# Designing a nanobody against a bdelloid dienelactone hydrolase domain

The target is a dienelactone hydrolase domain-containing protein from Bdelloidea.

Target sequence: MFNGDSMNPKEPNLFDKLPAWLNKHPSTDACSVADKIISTIKGHYDSIQVVGFCYGGKIVIHLITHPELSSSVKAAVVAHPSFLVKEEAKQIKRPILFQCAEIDERFTPDIREHFQKELTQSGLGKFIDYPSTSHGFVVRLDGSQQVEKQKNKAIADAIEYLKKKF

Starting nanobody, numbered sequentially along the chain: QVQLVESGGGLVQAGGSLRLSCAASGFTSPIKYMAWYRQAPGKEREWVAAIATISGIIKYADSVKGRFTISRDNAKNTVYLQMNSLKPEDTAVYYCYVKSKETYWGQGTQVTVSA

The predicted pose of the binder on its target:
Amino acid sequence: MFNGDSMNPKEPNLFDKLPAWLNKHPSTDACSVADKIISTIKGHYDSIQVVGFCYGGKIVIHLITHPELSSSVKAAVVAHPSFLVKEEAKQIKRPILFQCAEIDERFTPDIREHFQKELTQSGLGKFIDYPSTSHGFVVRLDGSQQVEKQKNKAIADAIEYLKKKF
Amino acid sequence: QVQLVESGGGLVQAGGSLRLSCAASGFTSPIKYMAWYRQAPGKEREWVAAIATISGIIKYADSVKGRFTISRDNAKNTVYLQMNSLKPEDTAVYYCYVKSKETYWGQGTQVTVSA
């Protein structure tokens, strides 16, 4: 889990992988599980940051729009998120980086542009586009050399963003 | 001056076909992304299909996959949407979307699918 005293952005930890784990268990109420985890750990850590990919991005948005639990999250990153709805954009309360694929049927330009408009007004959002990529590019292992270059750049960008939010 | 000119809409019976065109002109920056959206009465505008012009990646909404085909004529800066096996729920105004340095929307073309 992220802990301000023990956090290393390059080390894997359970919380960095939590949204992916939740995405593998579609029969669970993933948002309720995430709420319970944050509620349990928030008294034990100085700083919590959350990262989500694909469906995990929806879970991250849920956490940073939460009326109570969002204050426990210092910053967030979502990569090629799924299932976001426009109404959520106004409810985001914490700093967030959106890592956007060039073409993404799960995070379409109209939804992306709406989030960018709302989050530019609040000052909470940063958006990075990754050329020659499609949905899932950060988690796929079989991409072309160009896609792998963009995946590695996205990972580095996420680490840099989160470091600046400490 | 950037212009997007959509054509090819109309009235068709269920099971029929239509081909939409969107001719793009006046761009001073490279076109990166071309897409079709649609808006049914009382609903939000929804993404239908897109083509990334440099990578050539094509994606479709689940509701149209296998029935609609997006294609592009680079020489004419034109994107097409071939719509086959049309259903009444495909009834909407169809909009062309183009991204270069900025984003641009066409004025829309009506597609009506009768039962």

Every structure and outcome here is a computed prediction, untested by experiment.

## Design 1

Q: Is Tyr97 to Lys, in CDR3, predicted to enhance affinity, reduce it or be neutral?

A: To reduce it. Tyrosine lies against target Pro109 and Glu113 and hydrogen-bonds to the latter, whereas lysine keeps only a salt bridge to Glu113. Binder Tyr33 gains a hydrogen bond to Glu113 and binder Trp47 reaches Pro109, but binder Tyr37 loses its side-chain bond to target Asp110. Charge pairing apparently does not compensate for the rearrangement.

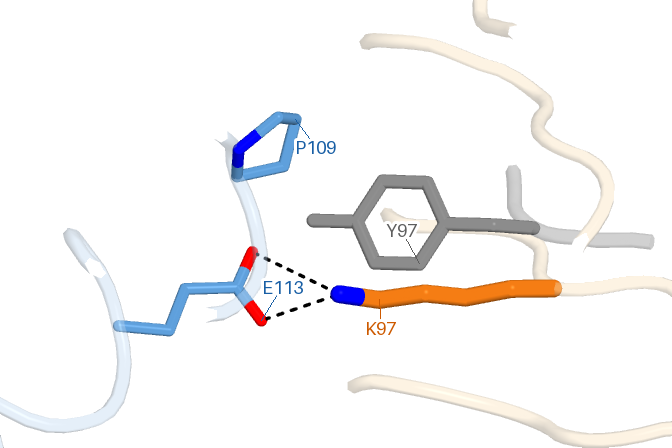
Tyr97 to Lys beside Pro109 and Glu113, with the old side chain gray, the new one orange and target residues blue. Throughout, dashed lines are the polar contacts of just the one model drawn; the text goes by what most predictions agree on, which may be fewer bonds.

## Design 2

Q: Would Ser55 to Asp, in CDR2, make predicted binding worse or better?

A: Far worse. Serine hydrogen-bonds to target Glu102 and touches target Ser132, while the variant has no reliable pose. Aspartate is larger, cannot donate that bond and brings negative charge toward a glutamate, any of which could matter.

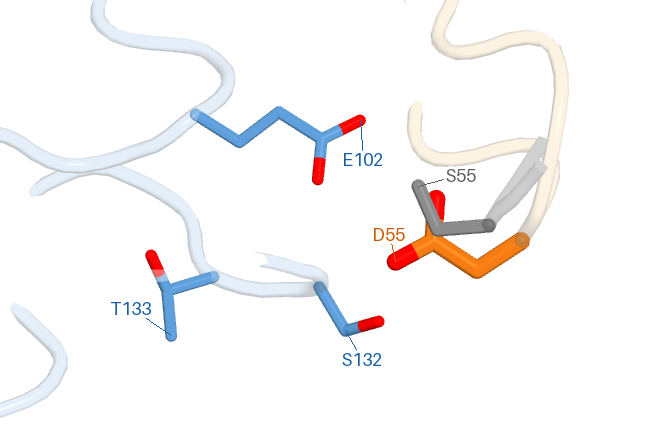
Ser55 to Asp near target Glu102, Ser132 and Thr133.

## Design 3

Q: Is modelled binding better after Lys59 to His, in CDR2, or not?

A: Not better, and much worse. Lysine runs along target Ile103 and Glu105, forming a salt bridge with the glutamate. Histidine, shorter and mostly uncharged, probably cannot do the same, and its complex cannot be placed with confidence.

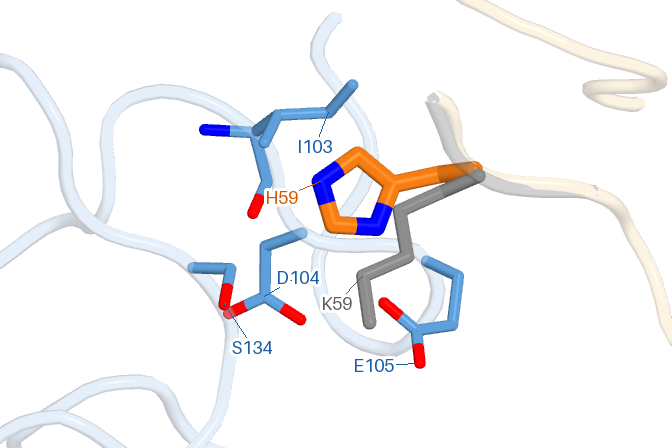
Lys59 to His, overlaid on the earlier pose, near target Ile103, Asp104, Glu105 and Ser134.

## Design 4

Q: Would you expect Tyr97 to Asn to destabilise the complex?

A: No, predicted stability stays about the same, and we keep tyrosine. Asparagine makes no lasting target contact, and binder Tyr37 again loses its side-chain bond to target Asp110. However, binder Thr103 now hydrogen-bonds to target Glu113, perhaps standing in for the tyrosine hydroxyl. The ring therefore seems dispensable.

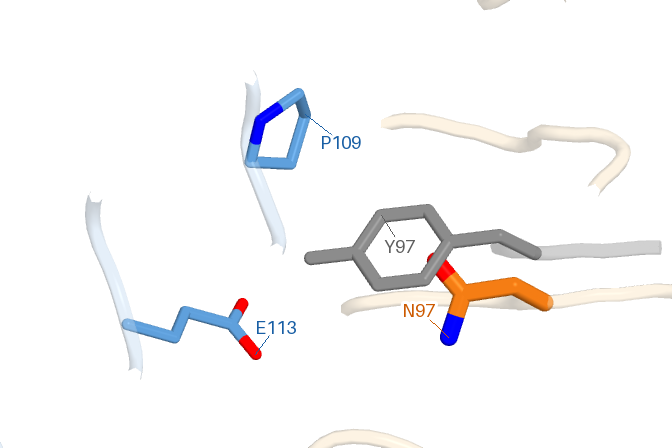
Tyr97 to Asn near target Pro109 and Glu113.

## Design 5

Q: We need a binder at least as good as the running best. Does Ile57 to Val, in CDR2, clear that bar?

A: No, it is predicted to fall far short. Isoleucine spans target Ile103, Ser132 and Thr133, but valine reaches only Ile103. Binder Ser55 also loses its hydrogen bond to target Glu102, although binder Thr103 gains contact with target Glu113. Valine seems too short to bridge the target's loops.

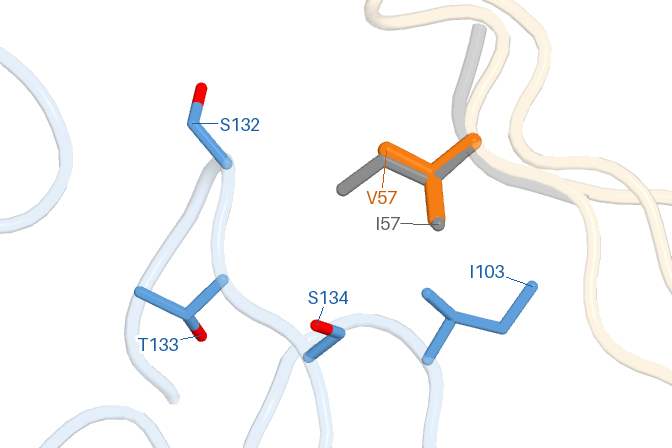
Ile57 to Val among target Ile103, Ser132, Thr133 and Ser134.

## Design 6

Q: Would Ile57 to Leu be considered an affinity-maturing substitution?

A: Yes, it improves predicted affinity, and this design becomes the running best. Leucine touches the same target residues: Ile103, Ser132 and Thr133. The contacts alone do not explain the gain, but branching farther from the backbone may give a better fit.

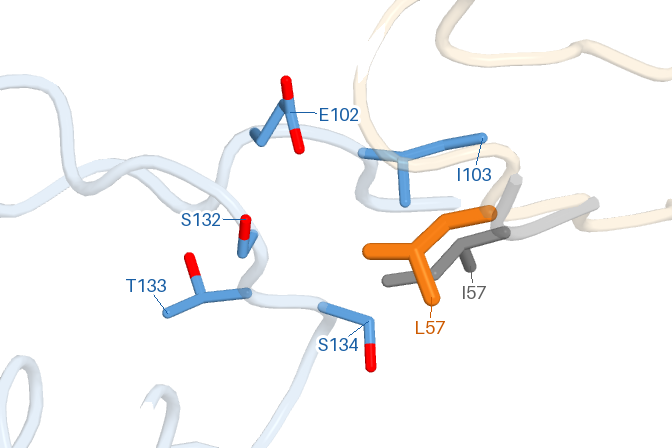
Ile57 to Leu among target Glu102, Ile103, Ser132, Thr133 and Ser134.

## Design 7

Q: With Leu57 carried forward, how should we classify Lys59 to Tyr: enhancing, reducing or neutral?

A: Strongly affinity-reducing, by prediction. No dependable pose emerges. Tyrosine removes a positive charge near target Arg140, but it also forfeits the salt bridge to target Glu105, and its rigid ring may fit poorly beside target Ile103.

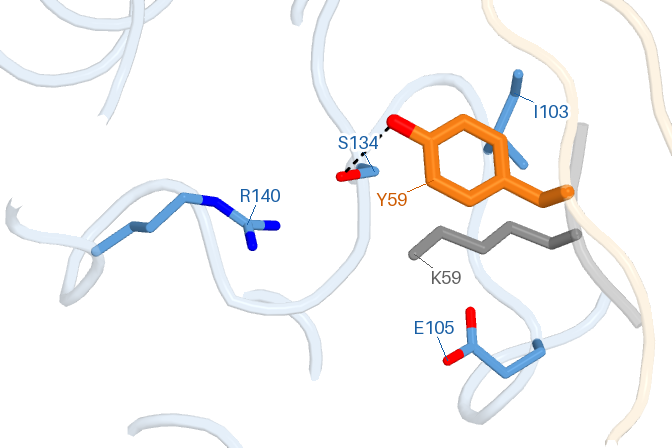
Lys59 to Tyr near target Ile103, Glu105, Ser134 and Arg140.

## Design 8

Q: Does Tyr97 to Gln make for a better or worse binder in the model?

A: A much worse one. Glutamine only grazes target Pro109 and Asp110 and drops the hydrogen bond to target Glu113. Binder Lys99 picks up Pro109 and a salt bridge to Glu113, and binder Ala52 meets target Ile103, but binder Tyr37 loses its whole hold on Asp110. That loss may be what separates glutamine from the tolerated asparagine.

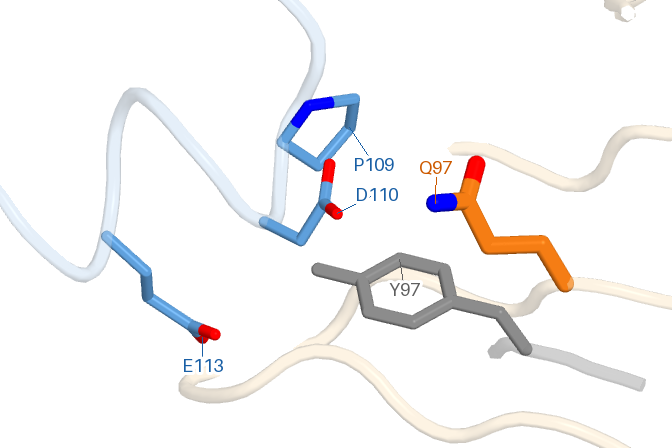
Tyr97 to Gln near target Pro109, Asp110 and Glu113.

## Design 9

Q: Does predicted binding improve after Ile51 to Pro, in CDR2?

A: No, it is far worse, with no trustworthy pose. Isoleucine only brushes target Ile103, so lost contact explains little. Proline lacks a backbone NH and restricts the chain, so it may distort the segment that presents the neighbouring contact residues.

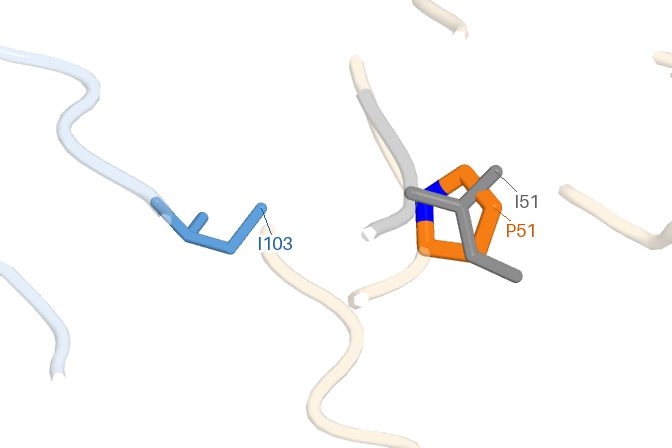
Ile51 to Pro near target Ile103.

## Design 10

Q: Is Ala50 to Val, in CDR2, likely to destabilise the complex?

A: Yes, severely, according to the prediction. Alanine's methyl group rests against target Ile103, whereas the valine variant finds no convincing pose. The chemistry remains hydrophobic, so the likely problem is lack of room.

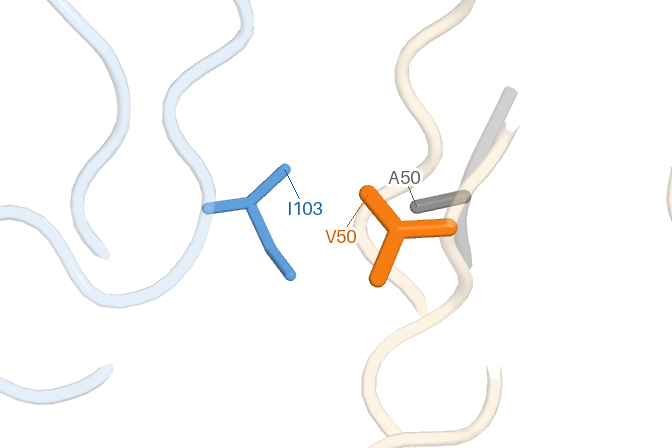
Ala50 to Val beside target Ile103.

## Design 11

Q: Does Lys59 to Gln at least match the running best?

A: No, its predicted binding is far weaker, and the pose is uncertain. Glutamine is flexible and polar but cannot form a salt bridge with target Glu105. Together with histidine and tyrosine, it suggests that lysine's reach and charge are worth the proximity to target Arg140.

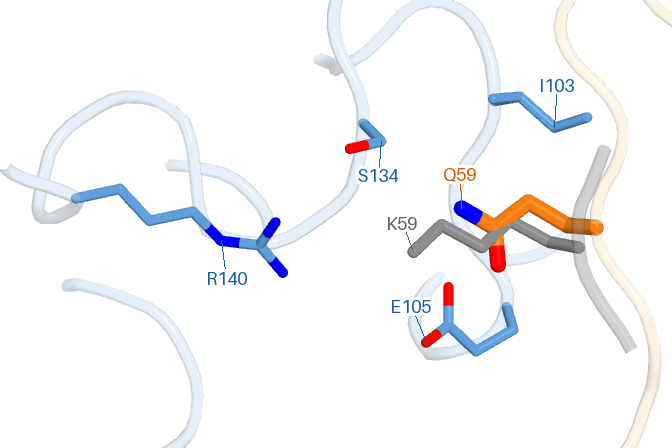
Lys59 to Gln near target Ile103, Glu105, Ser134 and Arg140.

## Design 12

Q: Would Ala52 to Ser, in CDR2, mature affinity?

A: No, predicted affinity stays roughly flat, so alanine remains. Simple contact with target Glu102 becomes a hydrogen bond, and binder Lys59 is no longer close to target Arg140. The new bond may only repay the cost of stripping water from polar groups.

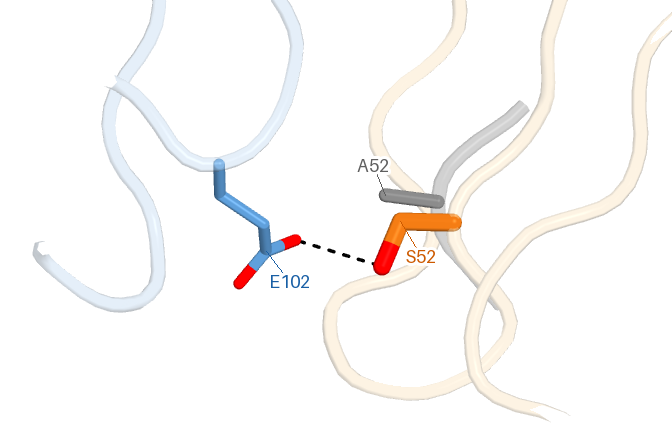
Ala52 to Ser beside target Glu102.

## Design 13

Q: Is Ala50 to Ile expected to enhance affinity, reduce it or leave it alone?

A: To reduce it sharply. Isoleucine keeps contact with target Ile103 and adds target Pro109. Binder Thr103 gains a hydrogen bond to target Glu113, and binder Lys59 sits clear of target Arg140, but binder Tyr33 loses Ile103. As with valine, extra bulk probably disrupts a close fit.

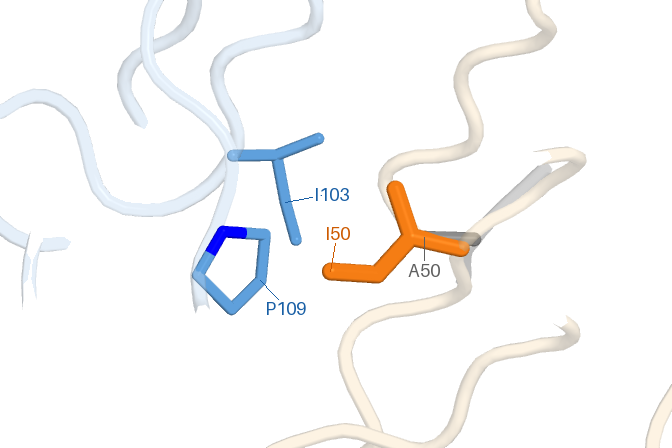
Ala50 to Ile beside target Ile103 and Pro109.

## Design 14

Q: Would Ser29 to Phe, in CDR1, make predicted binding worse or better?

A: Better, and this design becomes the running best. Neither side chain touches the target steadily, so contacts do not explain the gain. Binder Lys59 moves away from target Arg140, but that also happened in designs that did not improve. Phenylalanine might help shape CDR1, though this is speculation.

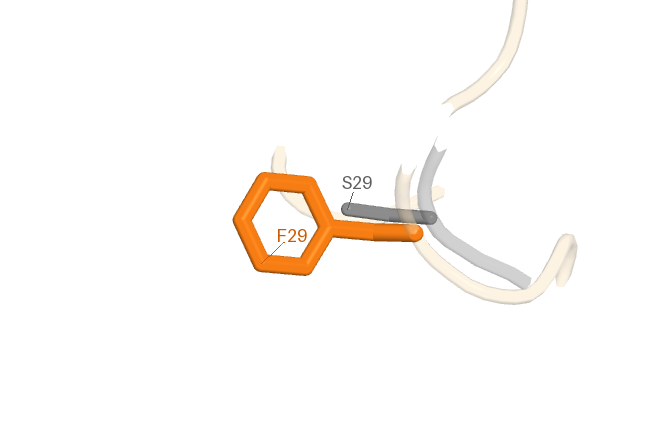
Ser29 to Phe, with no target residue near enough to show.

## Design 15

Q: With Phe29 and Leu57 in place, is modelled binding better after Ser55 to Asn?

A: No, it is much worse, and no pose is well supported. Serine's hydrogen bond to target Glu102 and contact with target Ser132 are apparently hard to reproduce. Since neutral asparagine fares as badly as aspartate, size or geometry is a likelier explanation than charge alone.

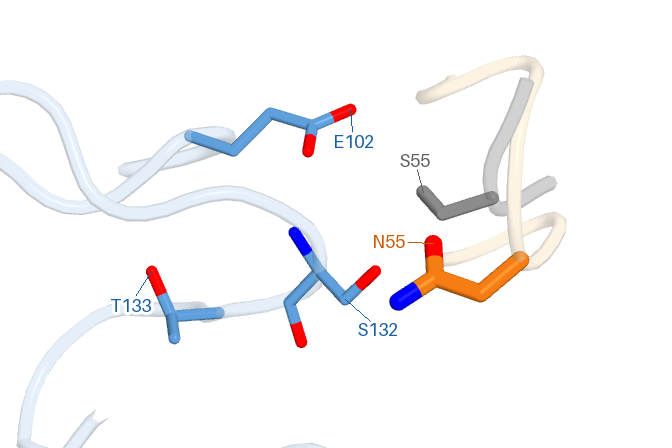
Ser55 to Asn near target Glu102, Ser132 and Thr133.

## Design 16

Q: Would you expect Tyr97 to Trp to destabilise the complex?

A: Yes, the predicted loss is large. Tryptophan retains target Pro109 but gives up target Glu113, which binder Lys99 now touches. Binder Tyr33 leaves Pro109 to contact target Glu102 and hydrogen-bond to its backbone, while binder Ala50 loses target Ile103. The larger ring seems to shift the interface.

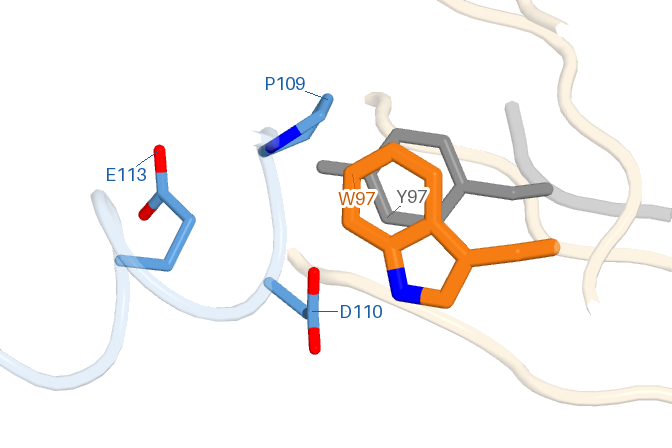
Tyr97 to Trp near target Pro109, Asp110 and Glu113.

## What this target wants from a binder

The best design overall is design 14, carrying Ile57 to Leu and Ser29 to Phe. It is predicted to bind far better than the starting nanobody, with moderate confidence in the modelled interface.

Final sequence: QVQLVESGGGLVQAGGSLRLSCAASGFTFPIKYMAWYRQAPGKEREWVAAIATISGLIKYADSVKGRFTISRDNAKNTVYLQMNSLKPEDTAVYYCYVKSKETYWGQGTQVTVSA

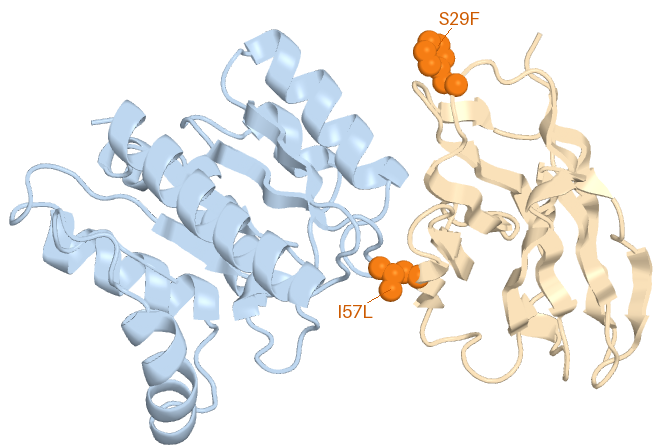
The final complex, with the target pale blue, the binder pale orange and the substituted Phe29 and Leu57 side chains as orange spheres.

Against the target's loops, the predictions favor a closely fitted CDR2. Binder position 50 wants alanine against target Ile103, and position 55 wants serine's small hydroxyl for target Glu102. Position 52 accepts alanine or serine. Leucine best bridges target Ile103, Ser132 and Thr133 from position 57. Position 59 favors lysine alongside target Glu105, although the final model shows contact there without the salt bridge.

At the target's helical patch, binder Tyr97 meets Pro109 and Glu113, and asparagine is the only replacement tried that matches it. Binder Tyr37 holds target Asp110, Tyr33 covers target Ile103 and Pro109, Trp47 lies against target Glu105 and Thr108, and Asp62 pairs with target Arg106. Those binder positions were never varied, so their importance is inferred from contacts. Away from the interface, phenylalanine is favored at binder position 29.

The predictions argue against added bulk at binder positions 50 and 55, proline at 51, shortening 57, losing the lysine at 59, and lysine, glutamine or tryptophan at 97.